Nanobody design against a DUF5679 domain-containing protein

The target, a DUF5679 domain-containing protein from unclassified Planctomycetota: MATIPFPQFTPSARNRWEKVPDWAREKILETVWCGNCLAGTPMQLRVGRMENKCLILEGTCETCGNDVVRLIEPEE

The starting nanobody: QVQLQESGGGLEQPGGSLRLSCATSGVIYSPYSTGWYRQAPGKQRELVATFYRGGSIKYADFVEGRFTISRDNAKNTVYLQMNGLRPEDTAVYYCHAVIEDRETYAFSPYWGQGTQVTVSS

Computed backbone of the complex, before any changes:
């Protein structure tokens, strides 16, 4: 059993994630594409980081346990 | 109305190369992701590579640097350059795209019809 507090965000990723409305954060975490299940699935969020100006949410598929990611594009 | 058009499959010898193409039509904006899955007879469909909007890329471990995914933004087309082909790469390769509704964050997945890649020893 993991003892690390979840989720772990870099400061810039936390700032970006906190700008996302609560309802959207819930929806995003409910519907992550799992390449193993070949379906949208809830994720257990583990890490938030920035890559290529995009917010990257990393975690595990709650259905199969494989690693999944969700990319959120920069704000417009 | 979203459609994926794959091309580029065929027969190769071990060590050979192929380039797969997948053009997406019927979308207003580029897909959230476009990538490739493959399915060998009797096996489950498995991820090969995915190109995300914004430039991020994911490869399956078995690719081992042999395949490269890339995108032509002007043509809304994603390519898979396959080098160092092995007999175990033999499969039907499916283009896969995910369209995201930017207002609701809902995902809509789409599959191509598949293109056969055969690597004969």
């Amino acid at each position: 059993m993991a003892t690390i507090p979840f989720p772990q965000f870099t400061p810039s990723a936390r700032n970006r994630w906190e700008k996302v409305p609560d309802w959207a954060r819930e929806k995003i975490l409910e519907t992550v594409w799992c390449g193993n299940c070949l379906a949208g699935t809830p994720m257990q969020l583990r890490v938030g980081r920035m890559e290529n100006k995009c917010l990257i949410l990393e975690g595990t598929c709650e259905t199969c346990g494989n690693d999944v990611v969700r990319l959120i594009e920069p704000e417009e | 109305q979203v459609q994926l058009q794959e091309s580029g499959g065929g027969l190769e010898q071990p060590g050979g190369s192929l380039r797969l193409s997948c053009a997406t039509s019927g979308v207003i904006y580029s897909p959230y992701s476009t990538g490739w899955y493959r399915q060998a007879p009797g096996k489950q469909r498995e991820l090969v590579a995915t190109f995300y909007r914004g430039g991020s890329i994911k490869y399956a471990d078995f690719v081992e640097g042999r395949f490269t995914i890339s995108r032509d933004n002007a043509k809304n087309t994603v390519y898979l350059q396959m080098n160092g082909l092995r007999p175990e790469d033999t499969a039907v390769y499916y283009c896969h795209a995910v369209i995201e509704d930017r207002e609701t964050y809902a995902f809509s997945p789409y599959w191509g019809q598949g293109t056969q890649v055969t690597v004969s020893s």

The site on the target combines nonpolar side chains on strands (W33, V69, L71), a helical stretch (W23, A24, K27, I28) and further charged residues (E51, R70, E73). Numbering is sequential along each chain and follows no antibody scheme. All structures and binding outcomes here are computed predictions, not measurements.

Step 1 tries Y32F+E100D+F107E, and the variant is predicted to bind about as strongly as the starting design. Neither settles into a reliable position on the target, so no contacts explain the result. The starting design remains the running best.

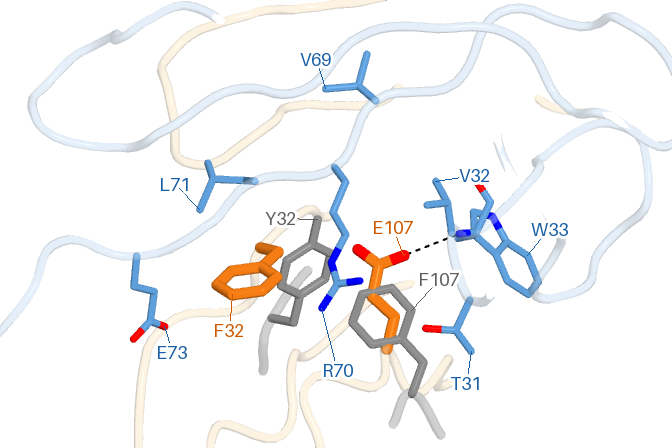
Binder F107E and Y32F with target W33, R70 and L71, old side chains in gray, new ones in orange and target residues in blue. Here and below, any dashes link polar atoms that lie close in one sampled model; a bond that most other predictions lack is treated as absent in the text.

In step 2, with R53H+G55W+S56W in CDR2, predicted binding improves. The nanobody now has a defined placement. Binder H53 lies against target L71 and hydrogen bonds to target E73, binder W55 covers target E51, N52 and C54, and binder W56 touches target L71 while hydrogen bonding to target E51. Two large rings in place of very small residues plausibly supply a surface to dock with. All three mutations carry forward.

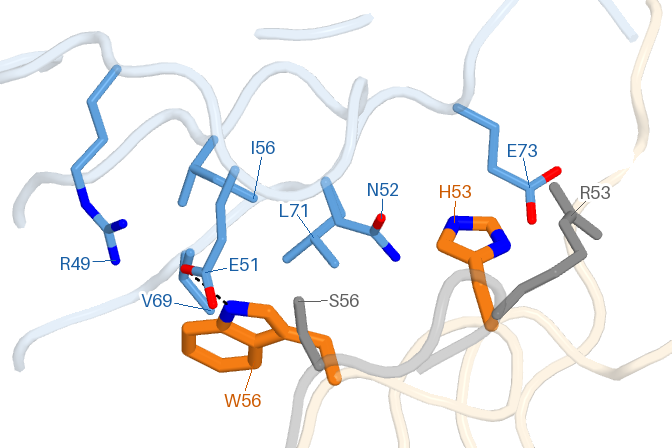
Binder S56W and R53H with target E51, L71 and E73.

Step 3, H53K+W55L+Y105W, leaves predicted affinity lower. In the running best, binder Y105 in CDR3 rests on target W23, A24, K27 and I28 and makes a backbone hydrogen bond to target T31. With that ring enlarged and two CDR2 rings removed, the variant cannot be placed reliably. It is dropped, with no single mutation clearly responsible.

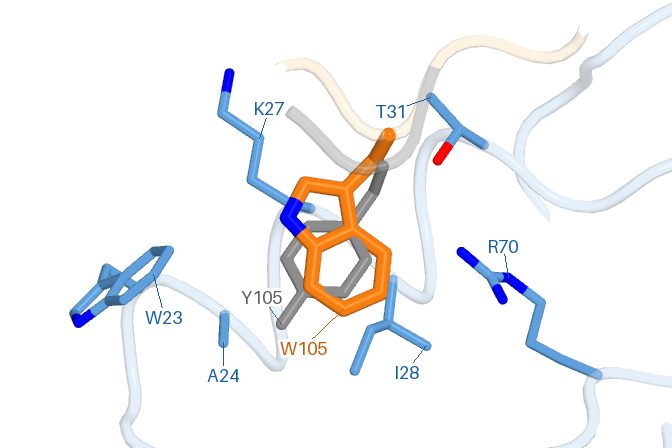
Binder Y105W with target W23, A24, K27 and I28.

Step 4, W55Y+V98A+P109A: a worse predicted binder. Binder Y55 keeps none of the tryptophan's steady contacts. Both alanines still reach target W33, but presumably offer its ring less nonpolar surface than valine and proline do. The running best stands.

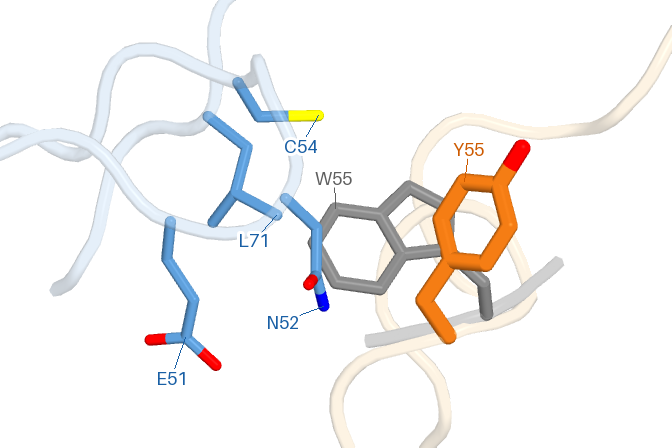
Binder W55Y with target E51, N52 and C54.

At step 5, V98F+Y105W+F107L, computed affinity is diminished versus the running best. Binder F98 stays on target W33, while binder W105 keeps the helix contacts, adds target I72 and moves its backbone hydrogen bond to target R70. However, binder F107 sits against target T31, V32, W33 and R70, a patch that leucine only grazes. That looser fit may contribute here, and the variant is set aside.

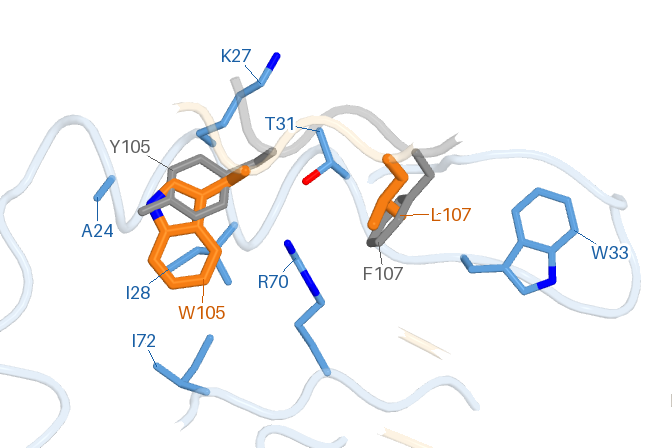
Binder Y105W and F107L with target I28, T31, W33 and R70.

When H96G+V98F+F107W is modeled in step 6, the complex is about as stable as before. Binder positions 96 and 109 lose contact with target W33, but the new rings at 98 and 107 both meet it. Binder W107 and framework L47 gain hydrogen bonds to the target backbone at T31 and G35, respectively. Gains and losses may cancel, and nothing carries forward.

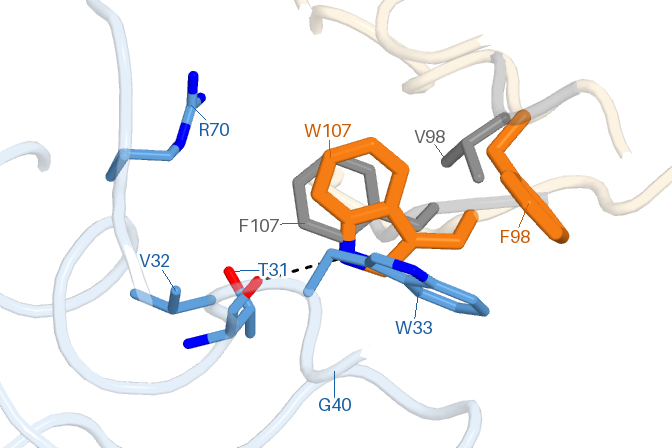
Binder F107W and V98F with target T31 and W33.

Step 7 tries Y32L+H96R+V98A, and the variant is predicted to bind far less strongly than the running best. It has no dependable placement and is discarded. Leucine cannot make the side-chain hydrogen bond from binder Y32 to the backbone of target L71. The other mutations alter two neighbors of target W33 at once, which may leave that ring poorly supported.

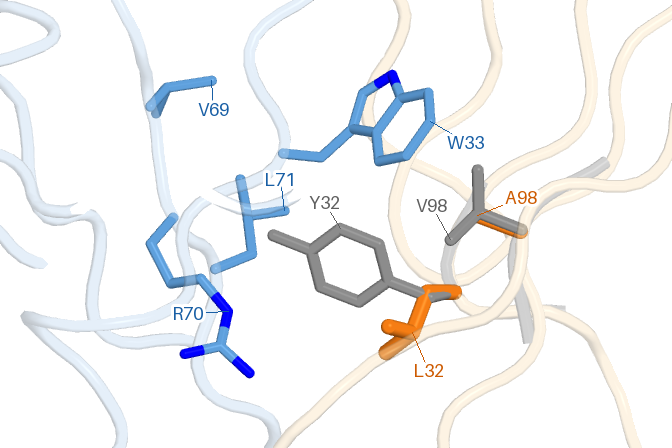
Binder Y32L and V98A with target W33 and L71.

For Y52F+E100L+Y105D in step 8, predicted binding deteriorates. Binder F52 still touches target V69 and L71, but binder L100 gives up a salt bridge to target R70. Binder D105 only brushes target K27 and T31, probably because a short, charged side chain cannot cover the helix as tyrosine does. The mutations are not kept.

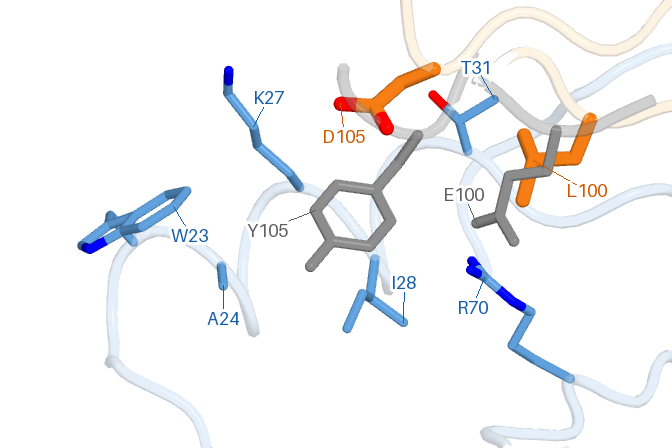
Binder Y105D and E100L with target K27, I28 and R70.

Step 9, Y32R+Y105L+F107Y, leaves modeled affinity far lower. The replaced residues engage the target's L71 backbone, helix and W33 patch, respectively. Disturbing all three areas may be too much, but the variant has no trustworthy placement to show this, and it is dropped.

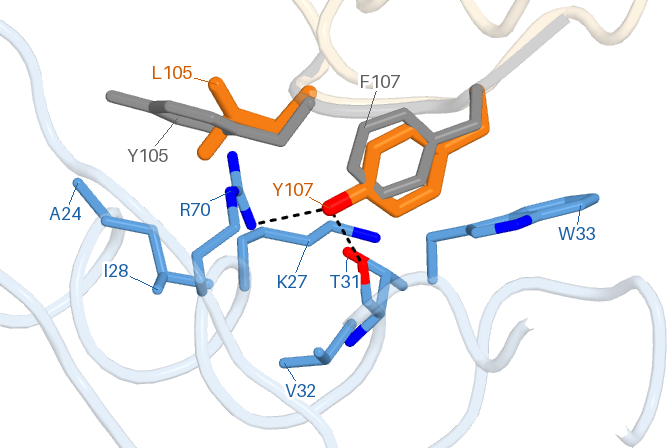
Binder F107Y and Y105L with target I28, T31 and W33.

Step 10, S33L+H53R+W55G: essentially no change in predicted binding. Binder G55 loses the tryptophan's contacts, while binder R53 forms a salt bridge with target E73 and binder L33 reaches target W33. Two of the step 2 mutations are undone at little apparent cost, which suggests that the remaining one, S56W, matters most, although the new leucine may be compensating. The running best is unchanged.

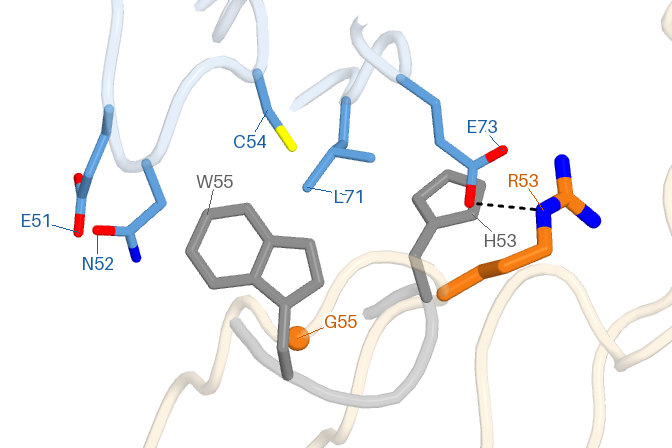
Binder H53R and W55G with target E51, C54 and E73.

At step 11, Y32F+V98H+Y105D, predicted affinity is diminished. The variant lacks the hydroxyl that bonds to the backbone of target L71, has a more polar residue where valine meets target W33, and again loses the ring on the target helix. Any of these could explain its uncertain placement, and none is retained.

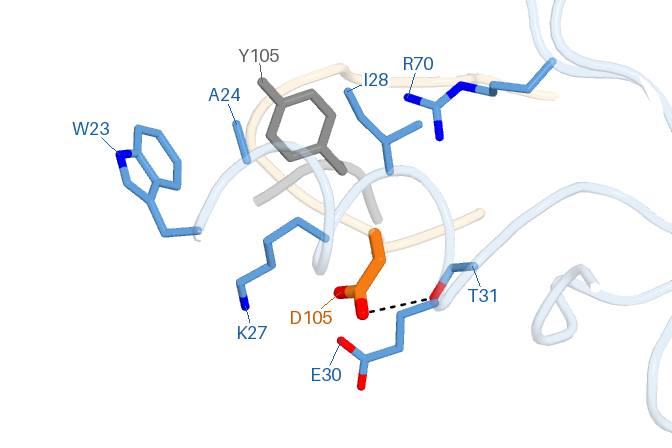
Binder Y105D with target W23, A24, K27 and I28.

When Y32I+E100Q+A106E is modeled in step 12, the complex is stabilized. The nanobody shifts, and binder I32 trades the hydrogen bond to target L71 for nonpolar contact with target W33. Binder Q100 exchanges the salt bridge to target R70 for hydrogen bonds to target T31. Binder position 106 has no steady partner before or after, while binder Y37 and Y52 gain hydrogen bonds to the backbone of target G35. The benefit may come from this reseating as a whole, and the variant becomes the running best.

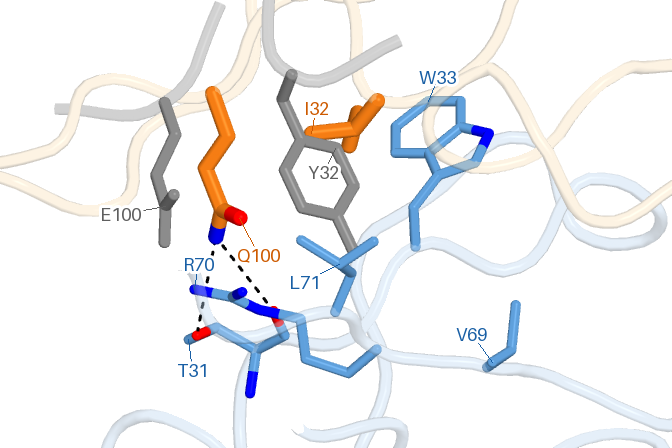
Binder Y32I and E100Q with target T31, W33, R70 and L71.

Step 13 tries Y52F+W56I+F107N, and the variant is expected to bind far less strongly than the running best. Beforehand, binder Y52 bonds to the backbone of target G35, binder W56 lies on target E58 and V69, and binder F107 meets target T31, W33 and G40. Afterward no clear placement remains, plausibly because a hydroxyl and two aromatic surfaces disappear together. The variant is discarded.

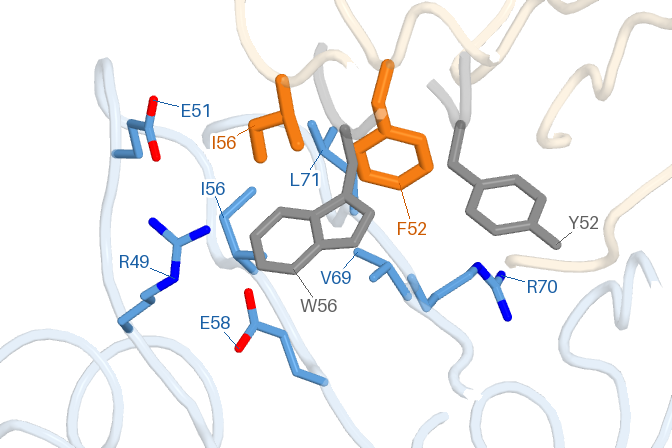
Binder Y52F and W56I with target E58, V69 and L71.

With T104D+F107L+P109F in step 14, predicted binding improves. The nanobody shifts again, and binder D104 makes a salt bridge and a backbone hydrogen bond to target K27, which threonine hardly reaches. Binder F109 takes over contact with target W33 and G40 from position 107, where leucine now sits against target T31 and R70. This replacement ring may be why F107L is tolerated here despite belonging to a weaker variant in step 5. All three mutations carry forward.

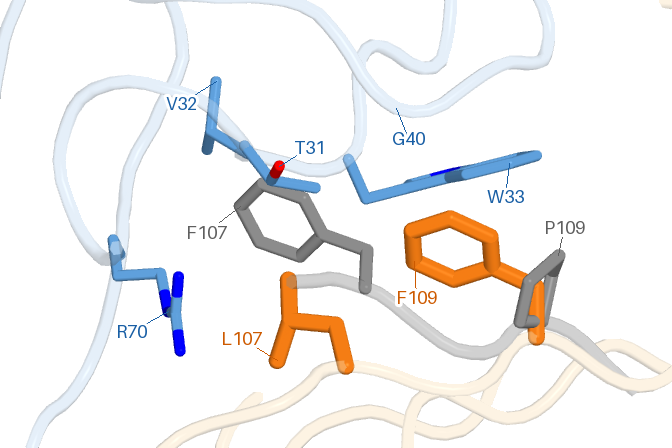
Binder F107L and P109F with target T31, W33, G40 and R70.

Step 15, W55F+E103D+Y105Q, leaves computed affinity far lower. Binder F55 touches target L71 in place of E51, N52 and C54, and binder position 103 only skims target W23 either way. Binder Q105 reaches target K27, I28 and R70 but loses the tyrosine's contacts with target V20, A24 and I72. That lost nonpolar packing is a likely cause, and the running best stands.

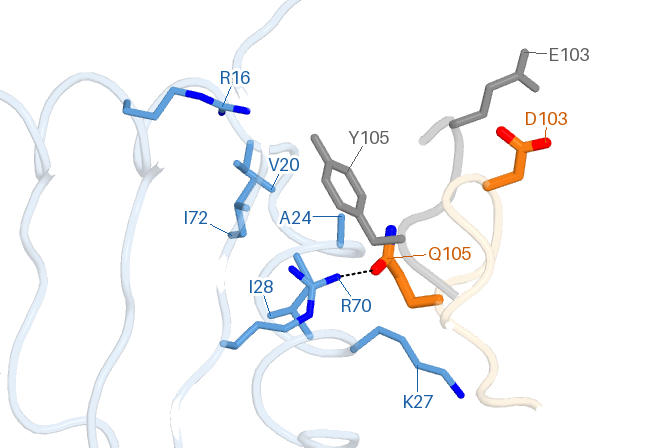
Binder Y105Q and E103D with target V20, A24, I28 and I72.

Step 16, H53R+Q100E+E106A: a worse predicted binder. Binder R53 and E100 form salt bridges with target E73 and R70, respectively, but the histidine's contact with target C54 and the glutamine's hydrogen bond to the backbone of target L71 are gone. Binder A106 also loses the salt bridge to target K27 that E106 makes in the running best. The new charge pairs apparently do not repay these losses, and the variant is dropped.

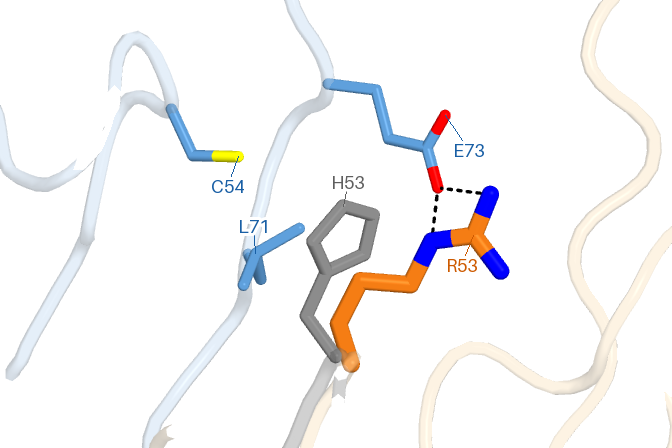
Binder H53R with target C54, L71 and E73.

The best design overall comes from step 14 and carries Y32I+R53H+G55W+S56W+E100Q+T104D+A106E+F107L+P109F. It is predicted to bind far better than the starting nanobody, with a confidently modeled interface.

Its sequence: QVQLQESGGGLEQPGGSLRLSCATSGVIYSPISTGWYRQAPGKQRELVATFYHGWWIKYADFVEGRFTISRDNAKNTVYLQMNGLRPEDTAVYYCHAVIQDREDYELSFYWGQGTQVTVSS

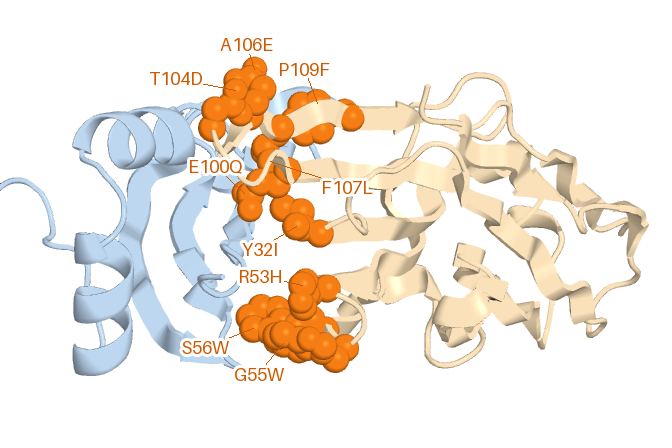
The whole final complex, with the target in pale blue, the binder in pale orange and side chains that differ from the start as orange spheres.

The predictions favor aromatic cover on three parts of this target, although mutations made in groups leave each residue's role an inference. The target helix suits tyrosine at binder position 105: every variant with tryptophan, leucine, aspartate or glutamine there fares worse. Target W33 suits a largely aromatic and nonpolar cluster, here binder H96, V98 and F109 with framework Y37 and W111. The target surface around E51, V69 and L71 suits the CDR2 rings H53, W55 and W56, of which W56 looks the least dispensable.

Around these patches, the predictions favor acidic residues at binder positions 104 and 106 facing target K27, glutamine at 100 for hydrogen bonds to target R70 and the L71 backbone, and arginine at 102 opposite target E73. They argue against replacing binder Y105, shrinking several neighbors of target W33 without supplying another ring, and giving up packing and hydrogen bonds merely to add a salt bridge.